# Changing a nanobody's side chains against a UPF0102 protein

The target is the UPF0102 protein O6P33_00040 from Gammaproteobacteria, or possibly one domain of it. The site combines a helical stretch with neighbouring strands and a loop at the end of the chain. The binder is a nanobody of 115 residues.

Target sequence: MRRRLTKHLKIGKAAEQHALNHLKKSGLSIITQNWSCRFGEIDLIMLEQETVVFVEVRYRKNTHFGGALDSINQAKRDKLVRTAEVFLNEYPQWLEHSCRFDVITAQPCTAQVFNLDWIQDAFET

Starting design: QLQLVESGGGLVQAGGSMRLSCAASRNVERDVLGWHRQAPGKQRELVAKIYFDSAYYADSVKGRFTISRDNTKNTVYLQMNSLKVEDTAVYYCAAKRVFSTREYWGQGTQVTVSS

A model of the two together, with the target as the first chain:
Amino acid sequence: MRRRLTKHLKIGKAAEQHALNHLKKSGLSIITQNWSCRFGEIDLIMLEQETVVFVEVRYRKNTHFGGALDSINQAKRDKLVRTAEVFLNEYPQWLEHSCRFDVITAQPCTAQVFNLDWIQDAFET
Amino acid sequence: QLQLVESGGGLVQAGGSMRLSCAASRNVERDVLGWHRQAPGKQRELVAKIYFDSAYYADSVKGRFTISRDNTKNTVYLQMNSLKVEDTAVYYCAAKRVFSTREYWGQGTQVTVSS
């Protein structure tokens, strides 16, 4: 049991780091990571020019297309949105910026390499 | 759909005070609400924003202007004190849900500060 949990945590951290590196190479800069409040946690909070980008990173073993969006139900979406709203209320300097929420699915490709599927504006209303 | 209607503008002498109001056609409790202004021949600029109980102000108005809201009336306010001639502009109310690309704007209210 404990070895399985530790292995899961390491895989999740690797997927998150791979996503972060990809976003940086795409021109985004980090504001913070693993930001949490009583409602939940945001994996990555990034800045792209004039837009604050909240990012949920999901690890998937399945190579099936579109799987990431199928797994994000409304309750989880609401929790993530609420968490991001608390962040903005605590750090009002970001209120001058536009905001969006992105989802990145990380799927293993070969050893230590992930295929990333980056869905921008995944929670647009 | 969201409609925003500004009121309270007019002519005021430098050093004076004025309060702008913006009434929203629906509940805006979870919107980012703001005031922008556009002086003749200038680009529109942000004046202040409010989200729940947190506010942001442009440097040019800090200490003189206060943004506030009354959620029971779906109204956002801009209290403007120690007005200067350079504050002369059309003031616009704006509202946007945090994760929406759609931003709603009022028609504007003229504020003229005379020396």
């Amino acid at each position: 049991m404990r070895r399985r949990l530790t292995k899961h945590l390491k895989i999740g951290k690797a997927a998150e780091q791979h996503a972060l590196n990809h976003l940086k190479k795409s021109g985004l800069s980090i504001i913070t990571q693993n930001w949490s409040c009583r409602f939940g946690e945001i994996d990555l909070i990034m800045l792209e020019q004039e837009t604050v980008v909240f990012v949920e990173v999901r690890y998937r073993k399945n190579t099936h297309f579109g799987g990431a969006l199928d797994s994000i139900n409304q309750a989880k979406r609401d929790k993530l949105v609420r968490t991001a709203e608390v962040f903005l209320n605590e750090y009002p300097q970001w209120l001058e910026h536009s905001c969006r929420f992105d989802v990145i699915t990380a799927q293993p490709c070969t050893a230590q390499v992930f295929n990333l599927d980056w869905i921008q504006d995944a929670f647009e209303t | 759909q969201l409609q925003l209607v500004e009121s309270g503008g007019g002519l005021v002498q430098a050093g004076g005070s004025m309060r702008l109001s913006c009434a929203a056609s629906r509940n805006v409790e979870r919107d980012v609400l703001g005031w922008h202004r556009q002086a003749p021949g200038k680009q529109r600029e942000l004046v202040a924003k409010i989200y729940f109980d947190s506010a942001y102000y442009a440097d040019s108005v800090k200490g003189r202007f206060t943004i506030s809201r009354d959620n029971t009336k779906n109204t956002v306010y801009l209290q403007m004190n120690s007005l200067k001639v350079e504050d002369t502009a059309v003031y616009y109310c704006a509202a946007k849900r945090v994760f929406s690309t759609r931003e709603y704007w009022g028609q504007g209210t003229q504020v003229t500060v005379s020396s």

All structures and effects on binding here are computer predictions, not measurements. Residues are numbered sequentially along each chain, without an antibody scheme. Every change is made in the binder's recognition loops, CDR1 to CDR3, and is judged against the working design, the best so far.

## Design 1: tyrosine in place of Phe99

Does tyrosine in place of Phe99 reduce the binder's affinity?

Result: Yes, predicted affinity falls. In CDR3, Phe99 nestles among the target's Phe54, Val81, Ala84, Cys99, Arg100 and Phe101. With tyrosine, no reliable pose emerges, perhaps because this largely nonpolar pocket cannot accommodate a hydroxyl. Phe99 stays.

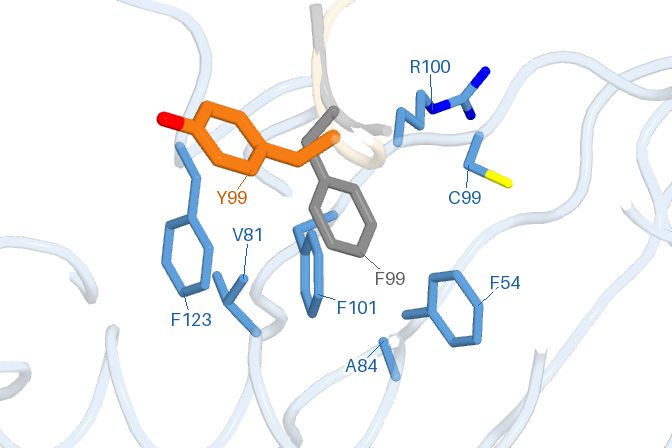
Tyrosine (orange) in place of Phe99 (gray), with target residues including Phe54, Val81 and Phe101 in blue. These views use one predicted model apiece and draw its polar contacts as dashes; the discussion ignores those that don't recur across predictions.

## Design 2: isoleucine in place of Val28

What does isoleucine in place of Val28 do to affinity?

Result: It leaves predicted affinity about the same. Neither side chain keeps in contact with the target from this CDR1 position, so the extra carbon probably has little to act on. Val28 stays.

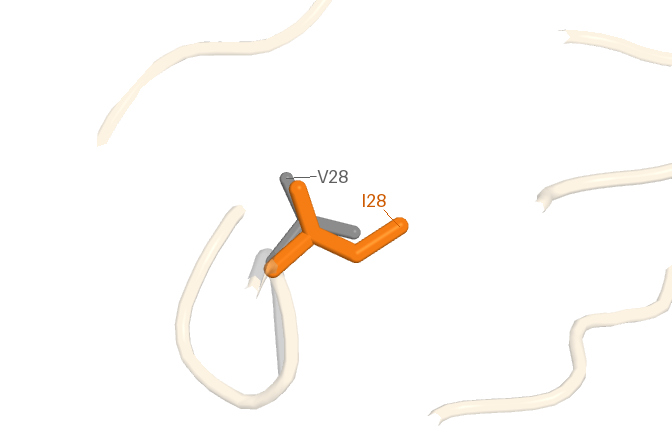
Isoleucine in place of Val28, with no target residue near enough to show.

## Design 3: leucine in place of Phe52

Is leucine in place of Phe52 favourable or unfavourable for binding?

Result: Neither; the prediction looks neutral. Phe52 in CDR2 only grazes the target's Arg82 and Asn89, while leucine rests against Asn89. The aromatic ring seems dispensable, but without a gain the working design keeps it.

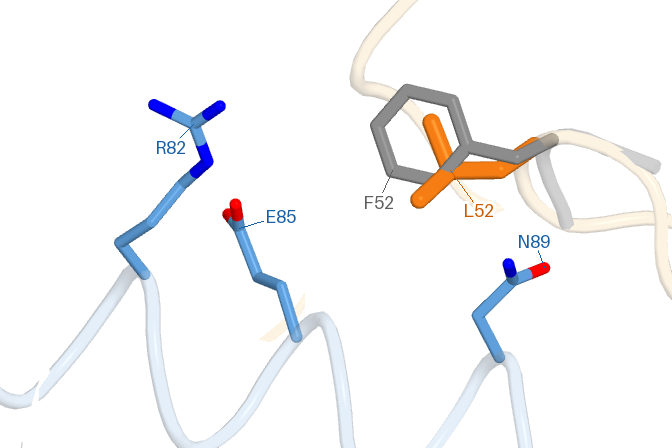
Leucine in place of Phe52, with target Arg82, Glu85 and Asn89.

## Design 4: glycine in place of Ser54

Is binding lost with glycine in place of Ser54?

Result: No, predicted binding improves. Ser54 in CDR2 hydrogen bonds to the target's Asn89, through both its side chain and backbone, and touches Pro92. Glycine makes just a hydrogen bond from its own backbone to Asn89. Its flexibility may let the loop settle more comfortably. Gly54 joins the working design.

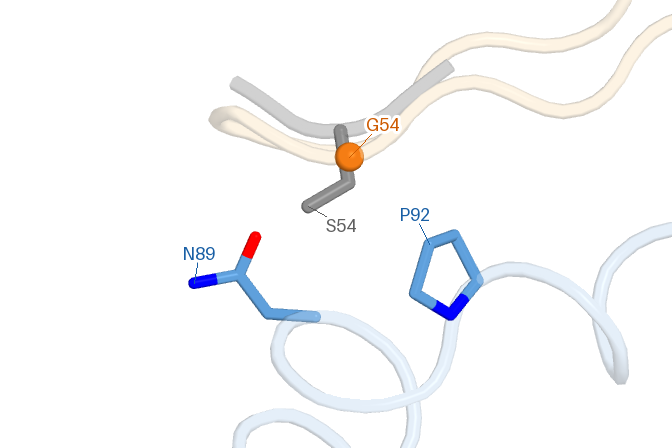
Glycine in place of Ser54, with target Asn89 and Pro92.

## Design 5: tryptophan in place of Ile50

Suppose tryptophan stands in place of Ile50. Is this a poorer binder?

Result: Yes, it is predicted to be far poorer. Ile50 in CDR2 only brushes the target's Leu95, yet tryptophan leaves the binder's placement uncertain. So faint a contact cannot explain this, though the bulky ring might disturb the nanobody's own packing. Ile50 stays.

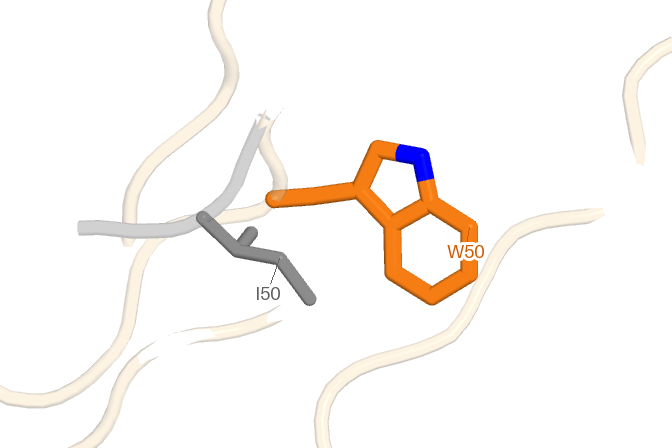
Tryptophan in place of Ile50, with no target residue near enough to show.

## Design 6: lysine in place of Thr101

Does lysine in place of Thr101 reduce affinity?

Result: No, it raises predicted affinity. Thr101 in CDR3 hydrogen bonds to the target's Glu124, whereas lysine forms a salt bridge with Asp121. A long, positive side chain appears to suit this acidic target loop. Lys101 is carried forward.

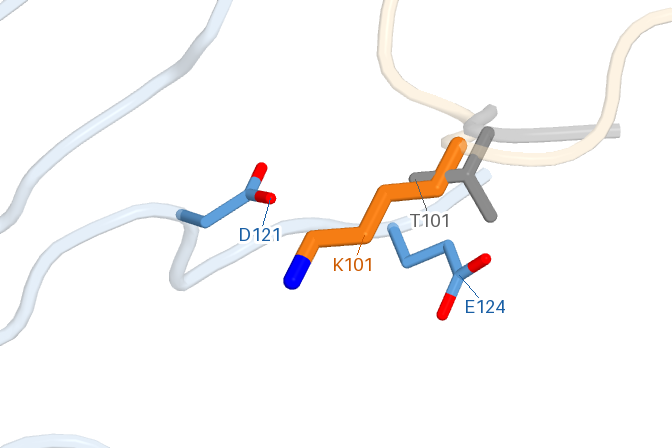
Lysine in place of Thr101, with target Asp121 and Glu124.

## Design 7: lysine in place of Gly54

What does lysine in place of Gly54 do to affinity?

Result: It sharply reduces predicted affinity. Glycine now skims the target's Asn89, Pro92 and Leu95. Lysine leans on Pro92, and hydrogen bonds vanish between binder Asp53 and target Asn89, and between binder Tyr56 and target Glu96. A long side chain may push CDR2 out of position. Gly54 stays.

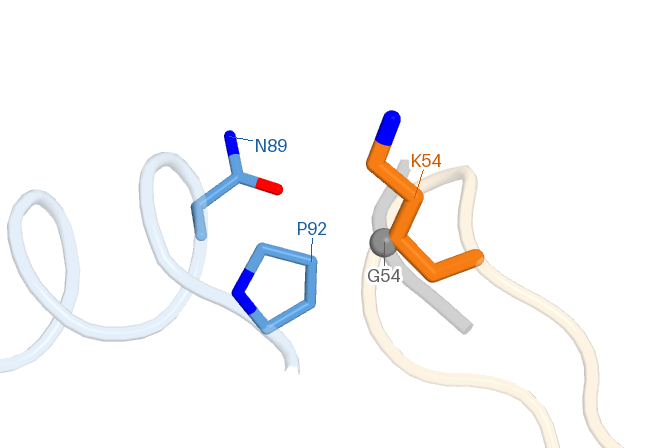
Lysine in place of Gly54, with target Asn89 and Pro92.

## Design 8: histidine in place of Asp53

Is histidine in place of Asp53 favourable or unfavourable?

Result: Neither; modelled binding is similar. The backbone hydrogen bond from this CDR2 residue to target Asn89 fades to a light touch. Binder Phe52 now packs against Asn89, which may compensate. Asp53 stays.

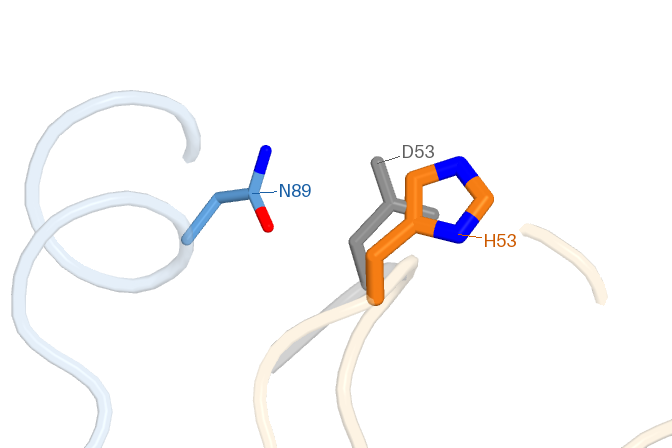
Histidine in place of Asp53, with target Asn89.

## Design 9: tyrosine in place of Phe99, with Gly54 and Lys101

Is binding lost with tyrosine in place of Phe99 in the current working design?

Result: Yes, predicted binding declines steeply. Phenylalanine fills the same pocket as before, and tyrosine again yields no dependable pose. The changes made since do not appear to make the hydroxyl acceptable, and Phe99 stays.

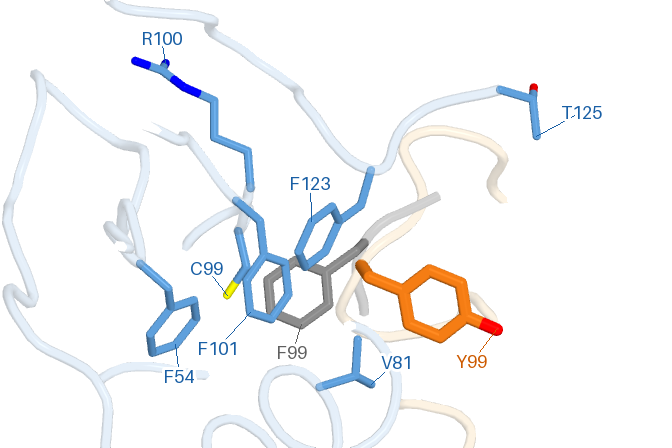
Tyrosine in place of Phe99, with target residues including Phe54, Phe101 and Phe123.

## Design 10: tyrosine in place of Val32

Suppose tyrosine stands in place of Val32. Is this a poorer binder?

Result: No, it is predicted to be about as good. Both CDR1 side chains lie against target Leu95. Among other shifts, binder Ser100 gains a hydrogen bond to target Thr125, while binder Leu46 and Val98 lose contact with target Glu96 and Leu88, respectively. These may cancel out. Val32 stays.

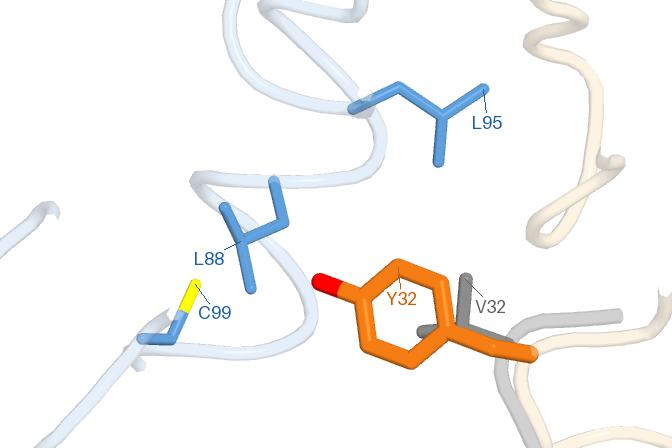
Tyrosine in place of Val32, with target Leu88, Leu95 and Cys99.

## Design 11: isoleucine in place of Phe52

Does isoleucine in place of Phe52 reduce affinity?

Result: Yes, predicted affinity drops greatly. Phe52 makes only glancing contact with target Asn89, yet isoleucine gives no convincing complex. Since leucine is tolerated in an earlier design, the trouble may be that isoleucine branches next to the backbone and strains the loop. Phe52 stays.

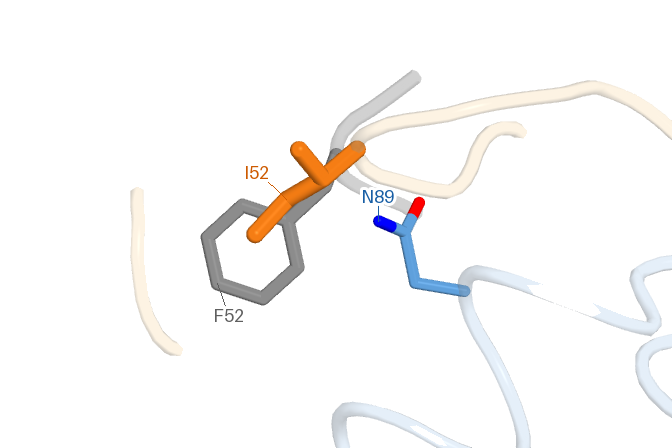
Isoleucine in place of Phe52, laid onto the working design's pose, with target Asn89.

## Design 12: glutamate in place of Phe99

What does glutamate in place of Phe99 do to affinity?

Result: It reduces predicted affinity. In the target's pocket, glutamate keeps contact only with Val81 and Phe101, and brings its negative charge near Glu85. Lost packing and repulsion probably both contribute. Phe99 stays.

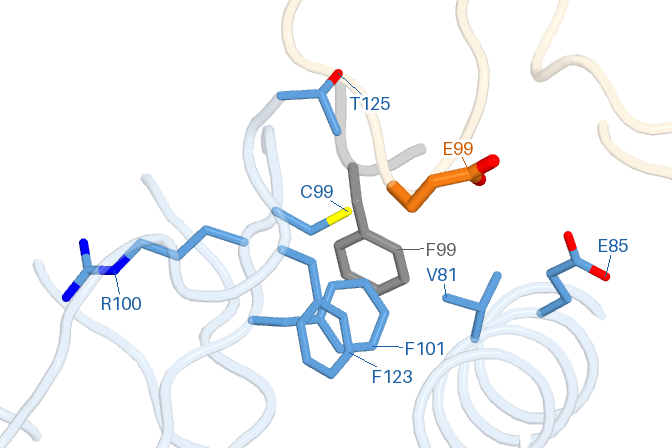
Glutamate in place of Phe99, with target residues including Val81, Glu85 and Phe101.

## Design 13: leucine in place of Asp53

Is leucine in place of Asp53 favourable or unfavourable?

Result: It is predicted to be strongly unfavourable. Asp53 makes a backbone hydrogen bond to target Asn89, while the leucine design cannot be placed reliably. Histidine is tolerated, so the loop may need polarity here more than negative charge. Asp53 stays.

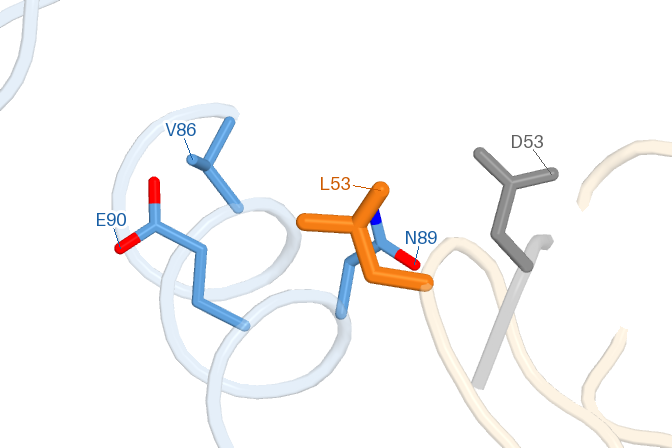
Leucine in place of Asp53, laid onto the working design's pose, with target Val86, Asn89 and Glu90.

## Design 14: arginine in place of Tyr56

Is binding lost with arginine in place of Tyr56?

Result: Yes, modelled binding declines greatly. Tyr56 in CDR2 lies against target Glu96 and hydrogen bonds to it. Arginine still touches Glu96 and forms a salt bridge, but binder Asp53 loses its backbone hydrogen bond to target Asn89. The charge pair apparently cannot replace the ring's fit. Tyr56 stays.

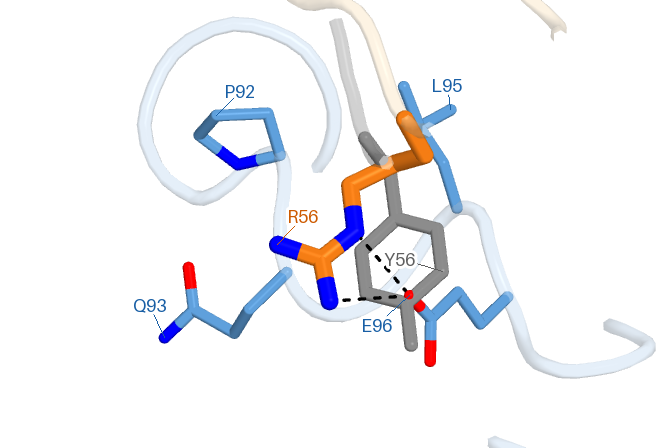
Arginine in place of Tyr56, with target Pro92, Gln93, Leu95 and Glu96.

## Design 15: serine in place of Phe99

Suppose serine stands in place of Phe99. Is this a poorer binder?

Result: Yes, it is predicted to be poorer. Serine reaches only Val81 in the target's pocket. Binder Val98 trades target Cys99 for Glu85 and Phe101, but seems unable to make up for the missing ring. Phe99 stays.

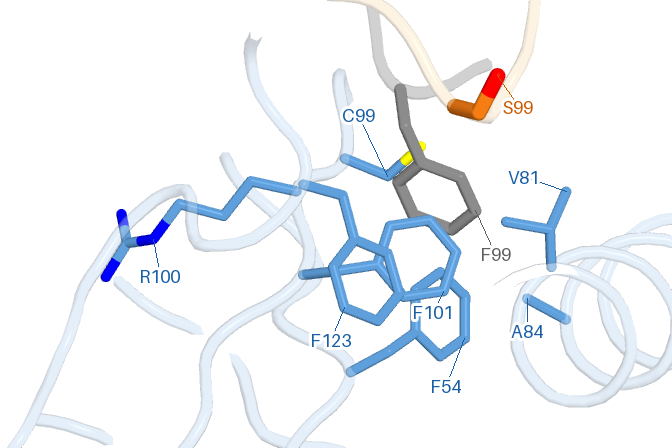
Serine in place of Phe99, with target residues including Phe54, Val81 and Phe101.

## Design 16: leucine in place of Tyr51

Does leucine in place of Tyr51 reduce affinity?

Result: No, it greatly raises predicted affinity. Both CDR2 side chains sit against the target's Glu85, Leu88 and Leu95, so these contacts alone do not explain the gain. The smaller leucine may allow a closer fit, since binder Phe52 now presses against target Glu85 and Asn89. Leu51 is kept.

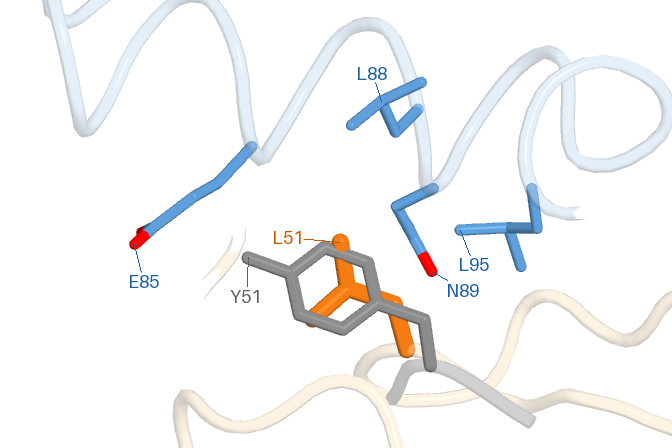
Leucine in place of Tyr51, with target Glu85, Leu88, Asn89 and Leu95.

## The design with Leu51, Gly54 and Lys101

Design 16 is the best overall. It combines these three changes and is predicted to bind far better than the starting design, with a confidently modelled interface.

Final sequence: QLQLVESGGGLVQAGGSMRLSCAASRNVERDVLGWHRQAPGKQRELVAKILFDGAYYADSVKGRFTISRDNTKNTVYLQMNSLKVEDTAVYYCAAKRVFSKREYWGQGTQVTVSS

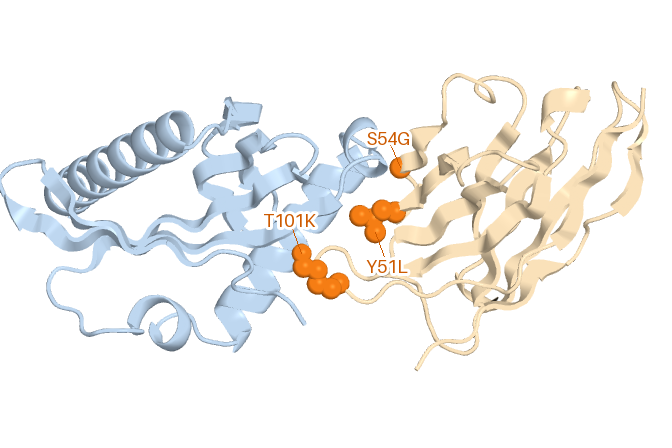
The whole final complex, with the target pale blue, the binder pale orange and the side chains that differ from the start as orange spheres.

## What this target wants from a binder

In CDR3, the predictions favour phenylalanine at binder position 99, filling the target's nonpolar pocket, and lysine at 101, paired with target Asp121.

In CDR2, they favour leucine at 51 against target Leu88 and Leu95, glycine at 54 beside target Asn89, and tyrosine at 56 against target Glu96. Binder position 52 accepts phenylalanine or leucine, and 53 accepts polar aspartate or histidine. Untested positions also contribute contacts, including a salt bridge from binder Arg30 to target Glu85 and a hydrogen bond from binder Lys49 to the backbone of target Leu95.

The predictions argue against a hydroxyl or negative charge at binder position 99, tryptophan at 50, isoleucine at 52, leucine at 53, lysine at 54 and arginine at 56. Several of these positions make little contact with the target, which suggests that preserving the shape of CDR2 matters alongside matching the target's chemistry.